The target was a DUF3024 domain-containing protein from Vibrio, and the binder was a minibinder of 66 residues. Structures and outcomes alike were computed, and no experiment has tested them.

Target sequence: MGLVSLLQKQIESRARAICEQRNRSLPAELGKATYEVTDNGVLFIKQHFLLDSTHCDYMLPVAKVQWDDERSAWLLSMPDESKEERWLPYPYLAQSHDLTAIMREVDKDPKSVFWDD
Starting binder sequence: SEEEIERILDIIKDEFAELSKGEKNENLKYVIFLTLVNEKFPLREAEEFDESYLREMFERVKERAS

Co-folded model of the target and the binder:
Amino acid sequence: MGLVSLLQKQIESRARAICEQRNRSLPAELGKATYEVTDNGVLFIKQHFLLDSTHCDYMLPVAKVQWDDERSAWLLSMPDESKEERWLPYPYLAQSHDLTAIMREVDKDPKSVFWDD
Amino acid sequence: SEEEIERILDIIKDEFAELSKGEKNENLKYVIFLTLVNEKFPLREAEEFDESYLREMFERVKERAS
């Protein structure tokens, strides 16, 4: 298996595991975690169900993980609450060569920046 | 444990050599190394595998693969 295929497998596997664990552990009233695989990484999303638990009423992106070829590193971004649709580097771990370190930060959310629960 | 670390390095050395063949970018080689470690030890604890220890493991695997 080549490197690109291996990274794509790891990205999706890790994102899926994070979202599944959160959804098992937290009530749906707090929203449900999901993700979208992108060309160069993954976008973590929180789905909100205002009317019933079967139809998503809106979705908010909460964390973005992107591969940067120049740095040979993963970049972790958080939403800019002061400016719509803008992303800021996550100041406590803005980049790392280690995808596991990035994914652990998103999963544990020690600064309560991504999931807001 | 050191014994578990040695086993992991032995398991990944051939794959590391293949994926890093001809690659001169040390940062990318480190990413390749981390990717292979992440396949074998996907839920590493940060305290157990801090960056300095991972860098030491990287140097060991490069020697084994040479």

In the starting design, the binder's second helix supplied most of the contacts. Its Leu28 and Val31 lay against the target's Trp67, Ile32 against target Leu3, and Thr35 against target Leu6 and Leu7. Asn27, Tyr30, Val31 and Leu34 all met target His97. Polar contacts surrounded this greasy strip: binder Asn38 hydrogen-bonded to target Thr100, Glu39 formed a salt bridge with target Lys9, and Arg44, in helix 3, formed one with target Asp98. From helix 1, Leu19 covered target Gly2 and Leu3. This design was the first parent.

## Trial 1

If you made Leu19 to Ala, Leu28 to Val and Arg44 to Lys together in this binder, predicted binding to the target went down, by a large margin. The parent stayed. Leu19 had covered target Gly2 and Leu3, Leu28 had touched target Trp67, and Arg44 had paired with target Asp98. The variant's placement was too uncertain to read new contacts. Two of the changes trimmed greasy side chains, which may have cost buried surface, but the three effects could not be separated.

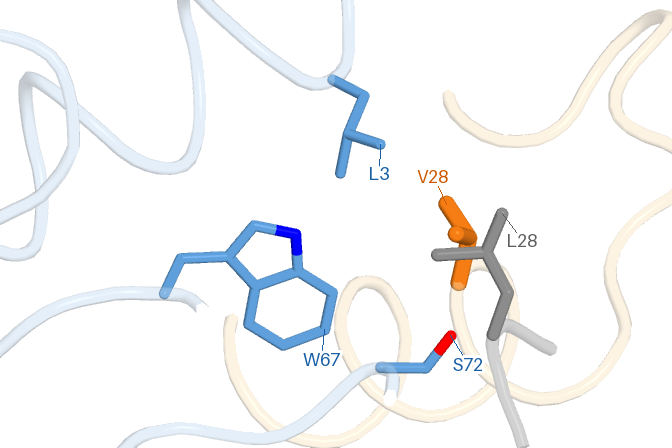
Leu28 (gray) to Val (orange), with the target's Leu3, Trp67 and Ser72 in blue. Here and below, any dashes link polar atoms that lie close in one sampled model; the text counts only contacts that most of the models share.

## Trial 2

The variant with Leu19 to Val, Glu39 to Asp and Arg55 to Val was modelled next; the predicted verdict was strongly detrimental, and the parent stayed. Val19 kept target Leu3 but lost Gly2. Asp39, in helix 2, kept the salt bridge with target Lys9 but gave up its contacts with target Leu6 and Gln10, perhaps because its side chain is shorter than that of Glu. Arg55, in helix 4, had only grazed target His97, and Val55 made no lasting contact.

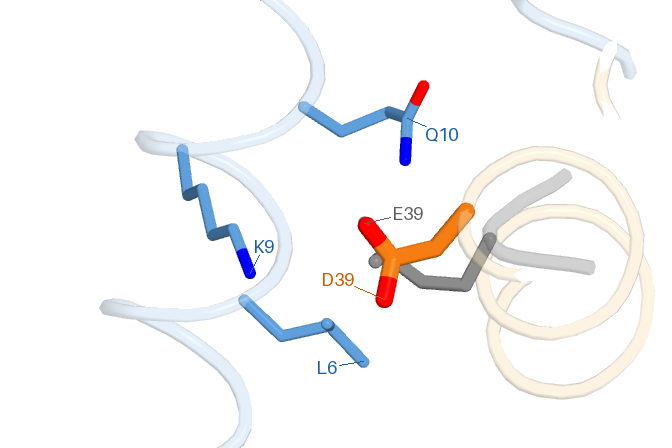
Glu39 to Asp, with the target's Leu6, Lys9 and Gln10.

## Trial 3

Following Leu28 to Asn and Leu34 to Phe, both in helix 2, binding to the target was predicted to be greatly reduced. The parent was kept. Leu28 had rested on target Trp67, and Leu34 on target His97 and Asp98. No trustworthy placement emerged for the variant. A polar Asn is a poor match for the face of a Trp, which may have contributed, though the larger Phe34 could equally have been at fault.

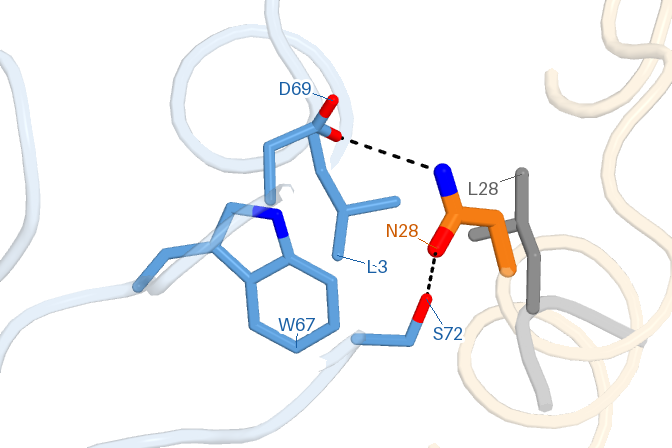
Leu28 to Asn, with the target's Leu3, Trp67, Asp69 and Ser72.

## Trial 4

I'd call Leu54 to Lys neutral for binding the target, as far as the prediction goes; it was not carried forward. Leu54, in helix 4, had only brushed target Asp98, whereas Lys54 formed a salt bridge with it. The new charge pair may have added little because the binder's Arg44 already served the same Asp. This was a single substitution, so the result belongs to it alone.

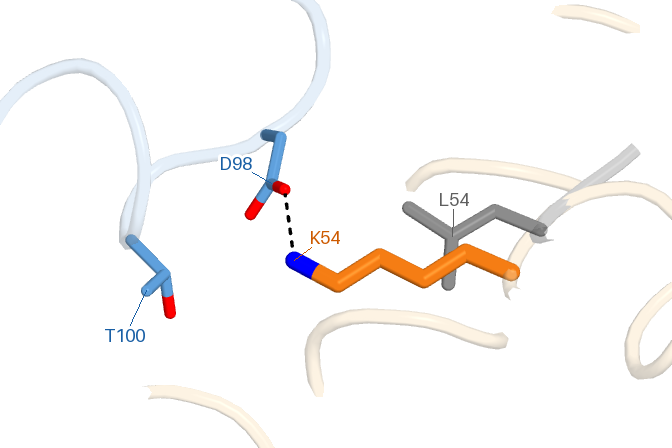
Leu54 to Lys, with the target's Asp98 and Thr100.

## Trial 5

Predicted affinity for the target after Leu19 to Phe, Val31 to Ile and Ala46 to Ser: much reduced. The parent stayed in place. Phe19 held on to target Leu3 but lost Gly2. Ile31 kept both of Val31's partners, target Trp67 and His97, and Ser46, in helix 3, grazed target Arg104 just as Ala46 had. So small a change in contacts does not explain so large a drop.

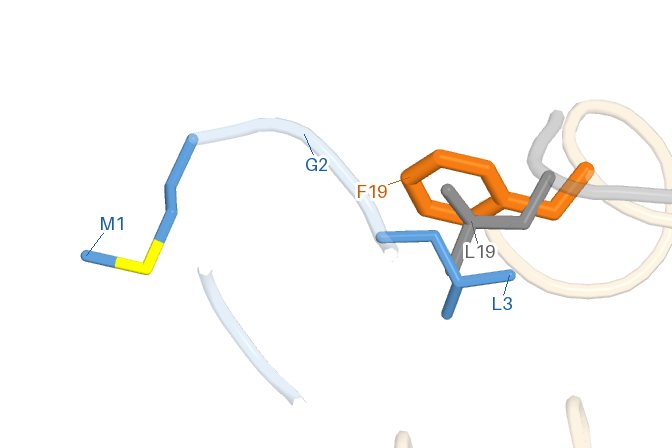
Leu19 to Phe, with the target's Met1, Gly2 and Leu3.

## Trial 6

Next to the parent, the variant with Leu19 to Met, Leu34 to His and Glu39 to Tyr was predicted to bind the target far worse, and it was set aside. Glu39 had offered target Lys9 a negative charge and target Gln10 a hydrogen bond; Tyr carries no such charge, a likely part of the loss. Leu34 had rested on target His97 and Asp98. The variant's own contacts could not be read with any confidence.

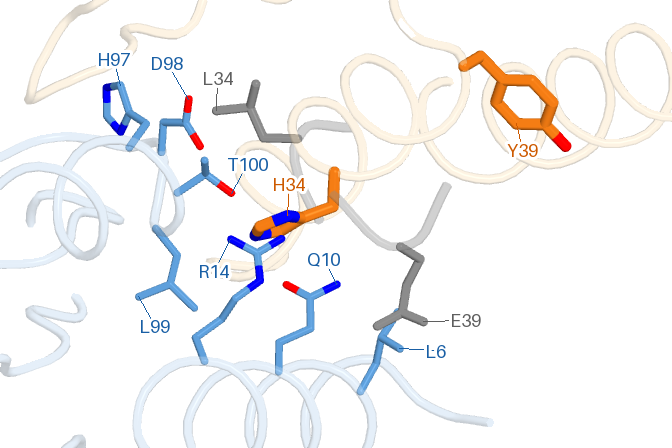
Leu34 to His and Glu39 to Tyr, laid onto the earlier design's pose, with the target's Leu6, Gln10, Arg14, His97, Asp98, Leu99 and Thr100.

## Trial 7

If you made Leu19 to Tyr, Asn27 to Pro and Asn38 to Glu in this binder, predicted binding to the target went down, plainly but not drastically. The parent remained. Tyr19 gained contacts with target Met1 and Leu6 and hydrogen-bonded to the backbone of Met1. Glu38 formed a salt bridge with target Arg14 and kept the hydrogen bond to Thr100. Pro27, however, merely grazed target His97 and Ser72. Proline fits poorly within a helix, which may have outweighed the gains.

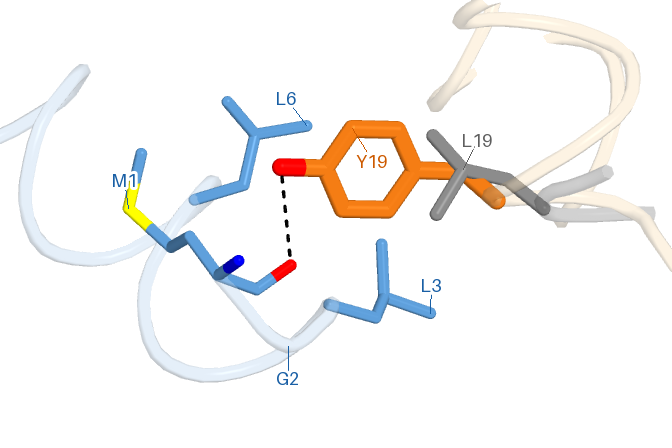
Leu19 to Tyr, with the target's Met1, Gly2, Leu3 and Leu6.

## Trial 8

The variant with Tyr30 to Ser, Arg44 to Glu and Arg55 to Pro was modelled; the predicted verdict was strongly detrimental. The parent was retained. Tyr30 had lain against target His97, and Arg44 had paired with target Asp98. Glu44 would have set a negative charge near that Asp, a plausible source of repulsion. The placement was too doubtful to show what each change did.

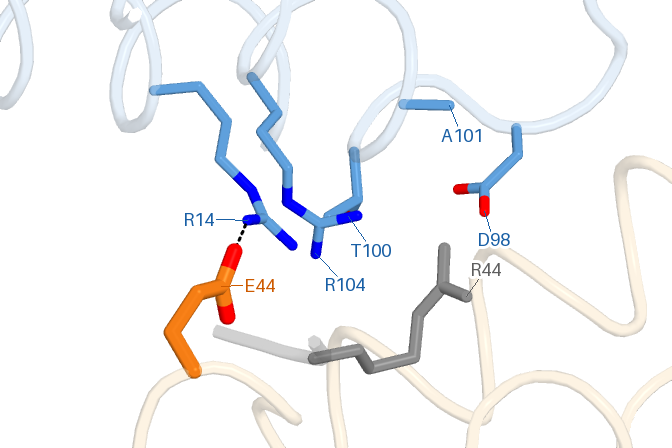
Arg44 to Glu, with the target's Arg14, Asp98, Thr100, Ala101 and Arg104.

## Trial 9

Following Leu34 to Ile, binding to the target was predicted to be enhanced, by a clear margin, and the variant became the new parent. Ile34 kept target Asp98 but let go of His97. Nearby, the binder's Val31 gained target Ser72, while Leu19 lost target Leu3. The two side chains are equally greasy and equal in size, and this even trade of contacts does not explain the gain. As a lone substitution, though, it earns the credit.

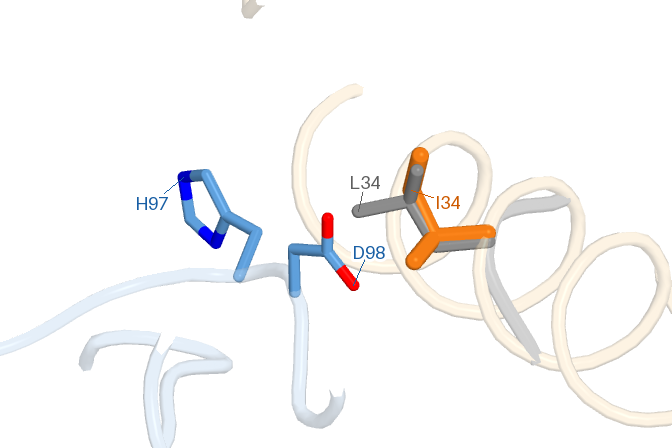
Leu34 to Ile, with the target's His97 and Asp98.

## Trial 10

I'd call Asn27 to Tyr, Tyr30 to Phe and Glu45 to Trp a loser for binding the target, and a heavy one by prediction. The parent, now carrying Ile34, stayed. Asn27 and Tyr30 had both met target His97, and Glu45, in helix 3, had formed a salt bridge with target Arg104. Uncharged Trp cannot replace that pairing, which may be part of the cause. No reliable contacts could be read for the variant.

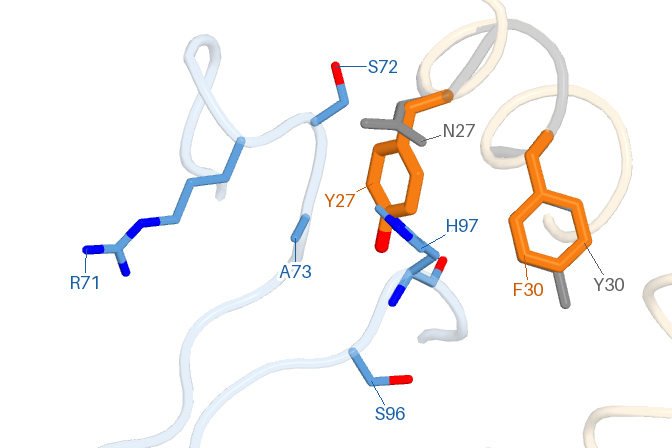
Asn27 to Tyr and Tyr30 to Phe, laid onto the earlier design's pose, with the target's Arg71, Ser72, Ala73, Ser96 and His97.

## Trial 11

Predicted affinity for the target after Arg44 to Gln and Leu54 to Tyr: much reduced. The parent was unchanged. Arg44 had paired with target Asp98 and lain on Thr100; Gln44 held neither, probably in part because it has no charge to offer the Asp. Tyr54 only brushed target Asp98, as Leu54 had. A new hydrogen bond from binder Asn25 to target Ser72 did not rescue the variant.

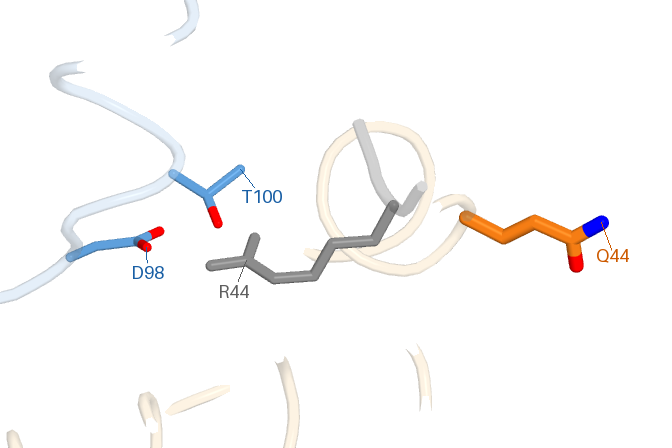
Arg44 to Gln, with the target's Asp98 and Thr100.

## Trial 12

Next to the parent, the variant with Arg44 to Leu, Glu45 to Asn and Ala46 to Gly was predicted to bind the target far worse, and it was dropped. Leu44 made no lasting contact. Asn45 exchanged a salt bridge with target Arg104 for a hydrogen bond to target Asp98, while the backbone of Gly46 hydrogen-bonded to Arg104. Losing two charge pairs at once may have been too costly.

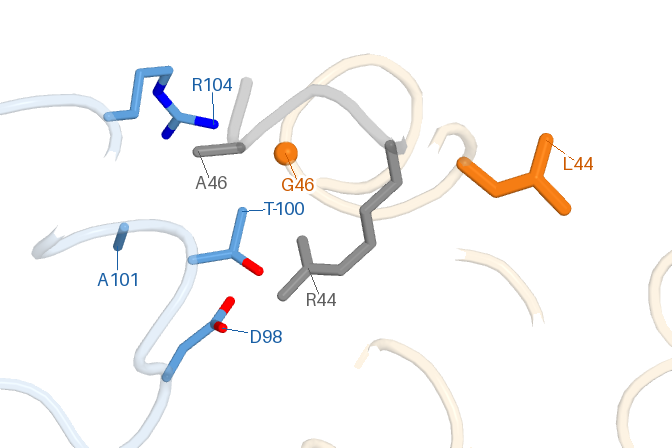
Arg44 to Leu and Ala46 to Gly, with the target's Asp98, Thr100, Ala101 and Arg104.

## Trial 13

If you made Leu19 to Arg, Leu28 to Glu and Arg44 to Leu in this binder, predicted binding to the target went down sharply. The parent stayed. Leu19 had covered target Gly2, and Leu28 had lightly touched target Leu3, Trp67 and Ser72. Charges probably sat badly in these greasy spots, while Leu44 gave up the charge that had met target Asp98. The variant's placement was unreliable, so the blame cannot be divided.

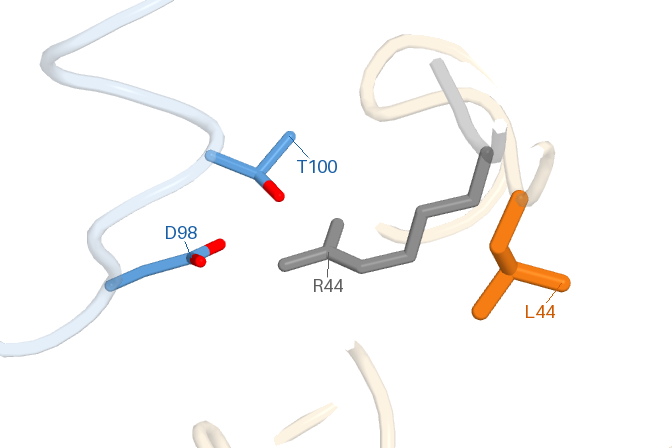
Arg44 to Leu, laid onto the earlier design's pose, with the target's Asp98 and Thr100.

## Trial 14

The variant with Asn27 to Asp and Arg64 to Leu was modelled; the predicted verdict was clearly beneficial, and both substitutions were carried forward. Asp27 stayed against target His97, where its negative charge might suit a His that can become positively charged. Residue 64, in helix 4, had no lasting target contact before or after. The pair was never split, so neither change can claim the gain.

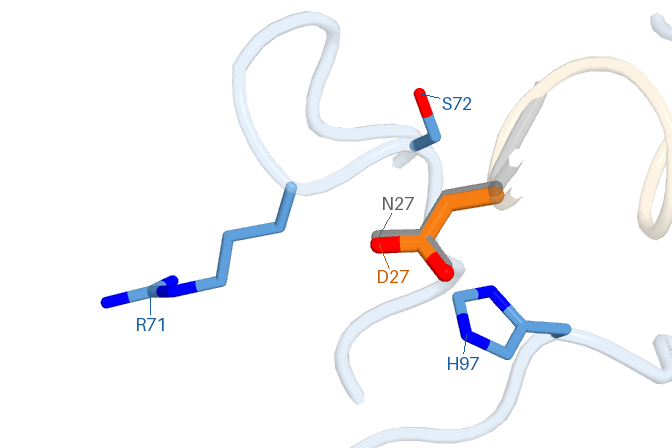
Asn27 to Asp, with the target's Arg71, Ser72 and His97.

## Trial 15

Following Val31 to Gly and Ile34 to Met, binding to the target was predicted to be greatly reduced. The parent was kept. Val31 had touched target Trp67, Ser72 and His97, and Ile34 had covered His97 and Asp98. Gly has no side chain to fill the space Val left, a likely contributor. The placement was again too uncertain to show what Met34 did.

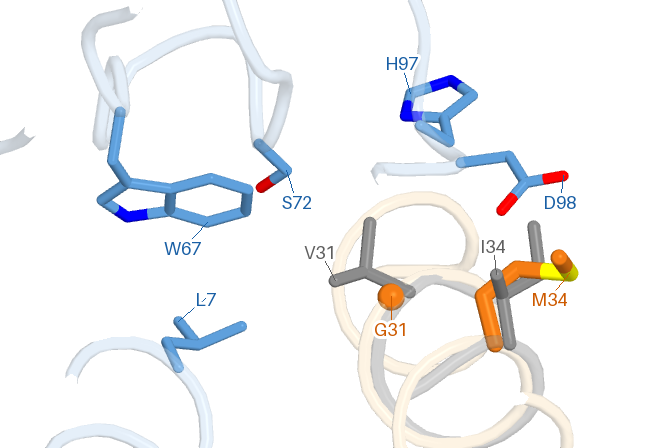
Val31 to Gly and Ile34 to Met, laid onto the earlier design's pose, with the target's Leu7, Trp67, Ser72, His97 and Asp98.

## Trial 16

I'd call Ile34 to His and Arg44 to Asn a loser for binding the target, again a heavy one by prediction; the parent stayed. His34 kept target Asp98 but lost His97. Asn44 found no lasting contact, having no charge with which to replace Arg44's salt bridge to target Asp98, and that may have mattered most. Binder Asn38 also lost its hydrogen bond to the same Asp.

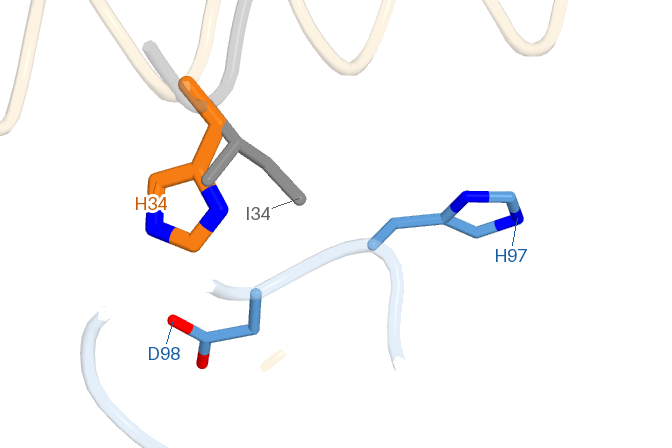
Ile34 to His, with the target's His97 and Asp98.

## Trial 17

Predicted affinity for the target after Asn38 to Val and Arg55 to Lys: much reduced. Neither was adopted. Asn38 had hydrogen-bonded to target Asp98 and Thr100, and the side chain of Val cannot form hydrogen bonds, a probable reason for the loss. Arg55 had barely reached target His97. The variant's contacts could not be read reliably.

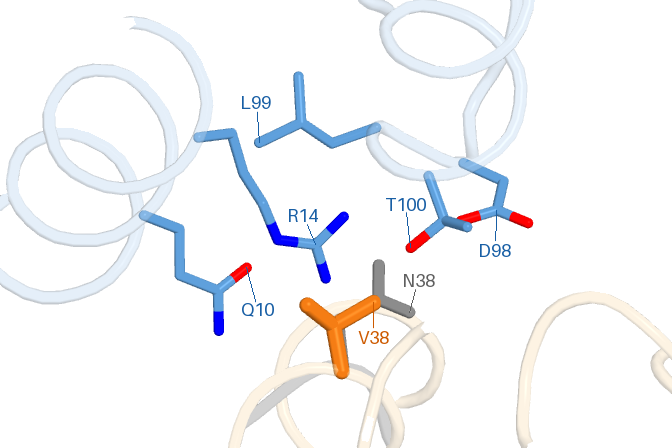
Asn38 to Val, laid onto the earlier design's pose, with the target's Gln10, Arg14, Asp98, Leu99 and Thr100.

## Trial 18

Next to the parent, the variant with Thr35 to Val and Glu47 to Asp was predicted to bind the target worse, by a plain margin, and was not kept. Val35 held target Leu6 and Leu7, added Leu3, and kept its backbone hydrogen bond to target Gln10. Asp47, in helix 3, lost Glu47's salt bridge with target Arg104, perhaps because its side chain is shorter. That loss may have outweighed the gain at 35.

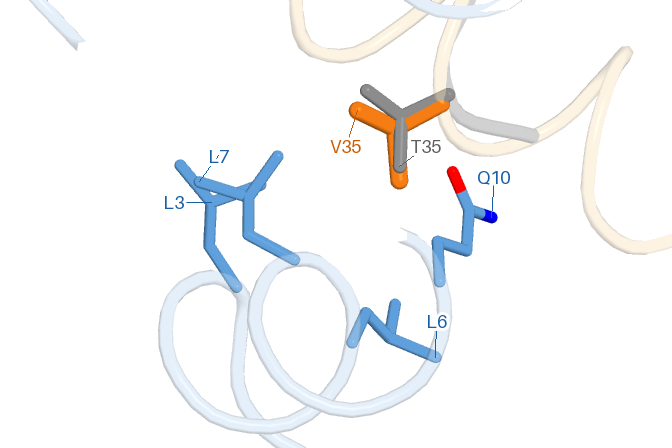
Thr35 to Val, with the target's Leu3, Leu6, Leu7 and Gln10.

## Trial 19

If you made Ile34 to Leu, Thr35 to Ala and Ala46 to Val in this binder, predicted binding to the target went up clearly, and all three became part of the new parent. Leu34 kept target His97 and Asp98. Ala35 kept Leu6 and its backbone hydrogen bond to Gln10 but lost Leu7, and Val46 kept Thr100 but lost Arg104. Binder Asn38 gained target Gln10, while Arg44 lost its salt bridge with Asp98. These mixed changes do not explain the gain, which belongs to the three together.

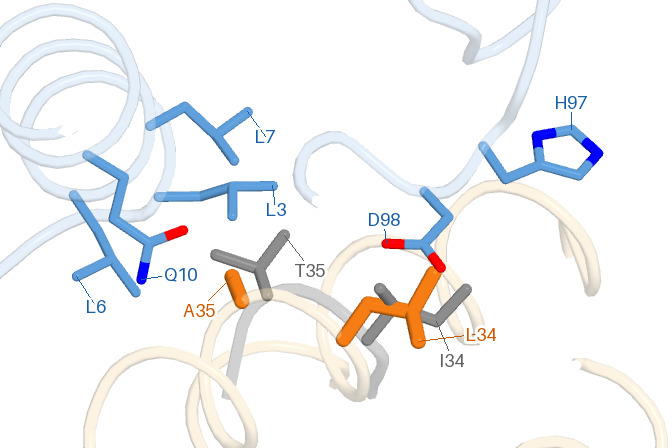
Ile34 to Leu and Thr35 to Ala, with the target's Leu3, Leu6, Leu7, Gln10, His97 and Asp98.

## The resulting design

The parent after Trial 19 was the best design overall, predicted to bind far better than the start. It differed from the start by Asn27 to Asp, Thr35 to Ala, Ala46 to Val and Arg64 to Leu; position 34 had returned to Leu.

Final binder sequence: SEEEIERILDIIKDEFAELSKGEKNEDLKYVIFLALVNEKFPLREVEEFDESYLREMFERVKELAS

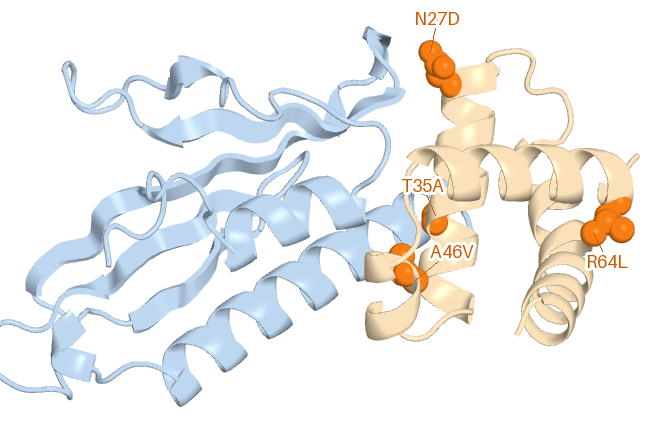
The whole final complex, with the target in pale blue, the binder in pale orange and the side chains that differ from the start as orange spheres.

## What this target wants from a binder

The predictions favor a greasy strip along helix 2, with Leu28 and Val31 on target Trp67, Ile32 on Leu3, and Leu or Ile at 34 beside His97 and Asp98. Ile34 won alone, yet Leu34 returned in a winning trio, so the choice between them is open. Small Ala35 is acceptable beside Leu6. At 19, Leu outlasted every replacement, though each was tried in company.

Around the strip, the predictions favor polar partners: Asn38 for hydrogen bonds to Gln10, Arg14 and Thr100, and Glu39 for Lys9. Asp27 beside His97 is promising but unproven on its own. Every replacement of Arg44 accompanied a large loss, always alongside other changes; yet the final design lacks its salt bridge with Asp98, so keeping Arg is prudent rather than proven.

What to avoid, with the same caution about combined changes, is polar or charged residues at 28, Gly at 31, His, Phe or Met at 34, Pro at 27, and Val at 38. An added charge near Asp98, as with Lys54, is predicted to bring little.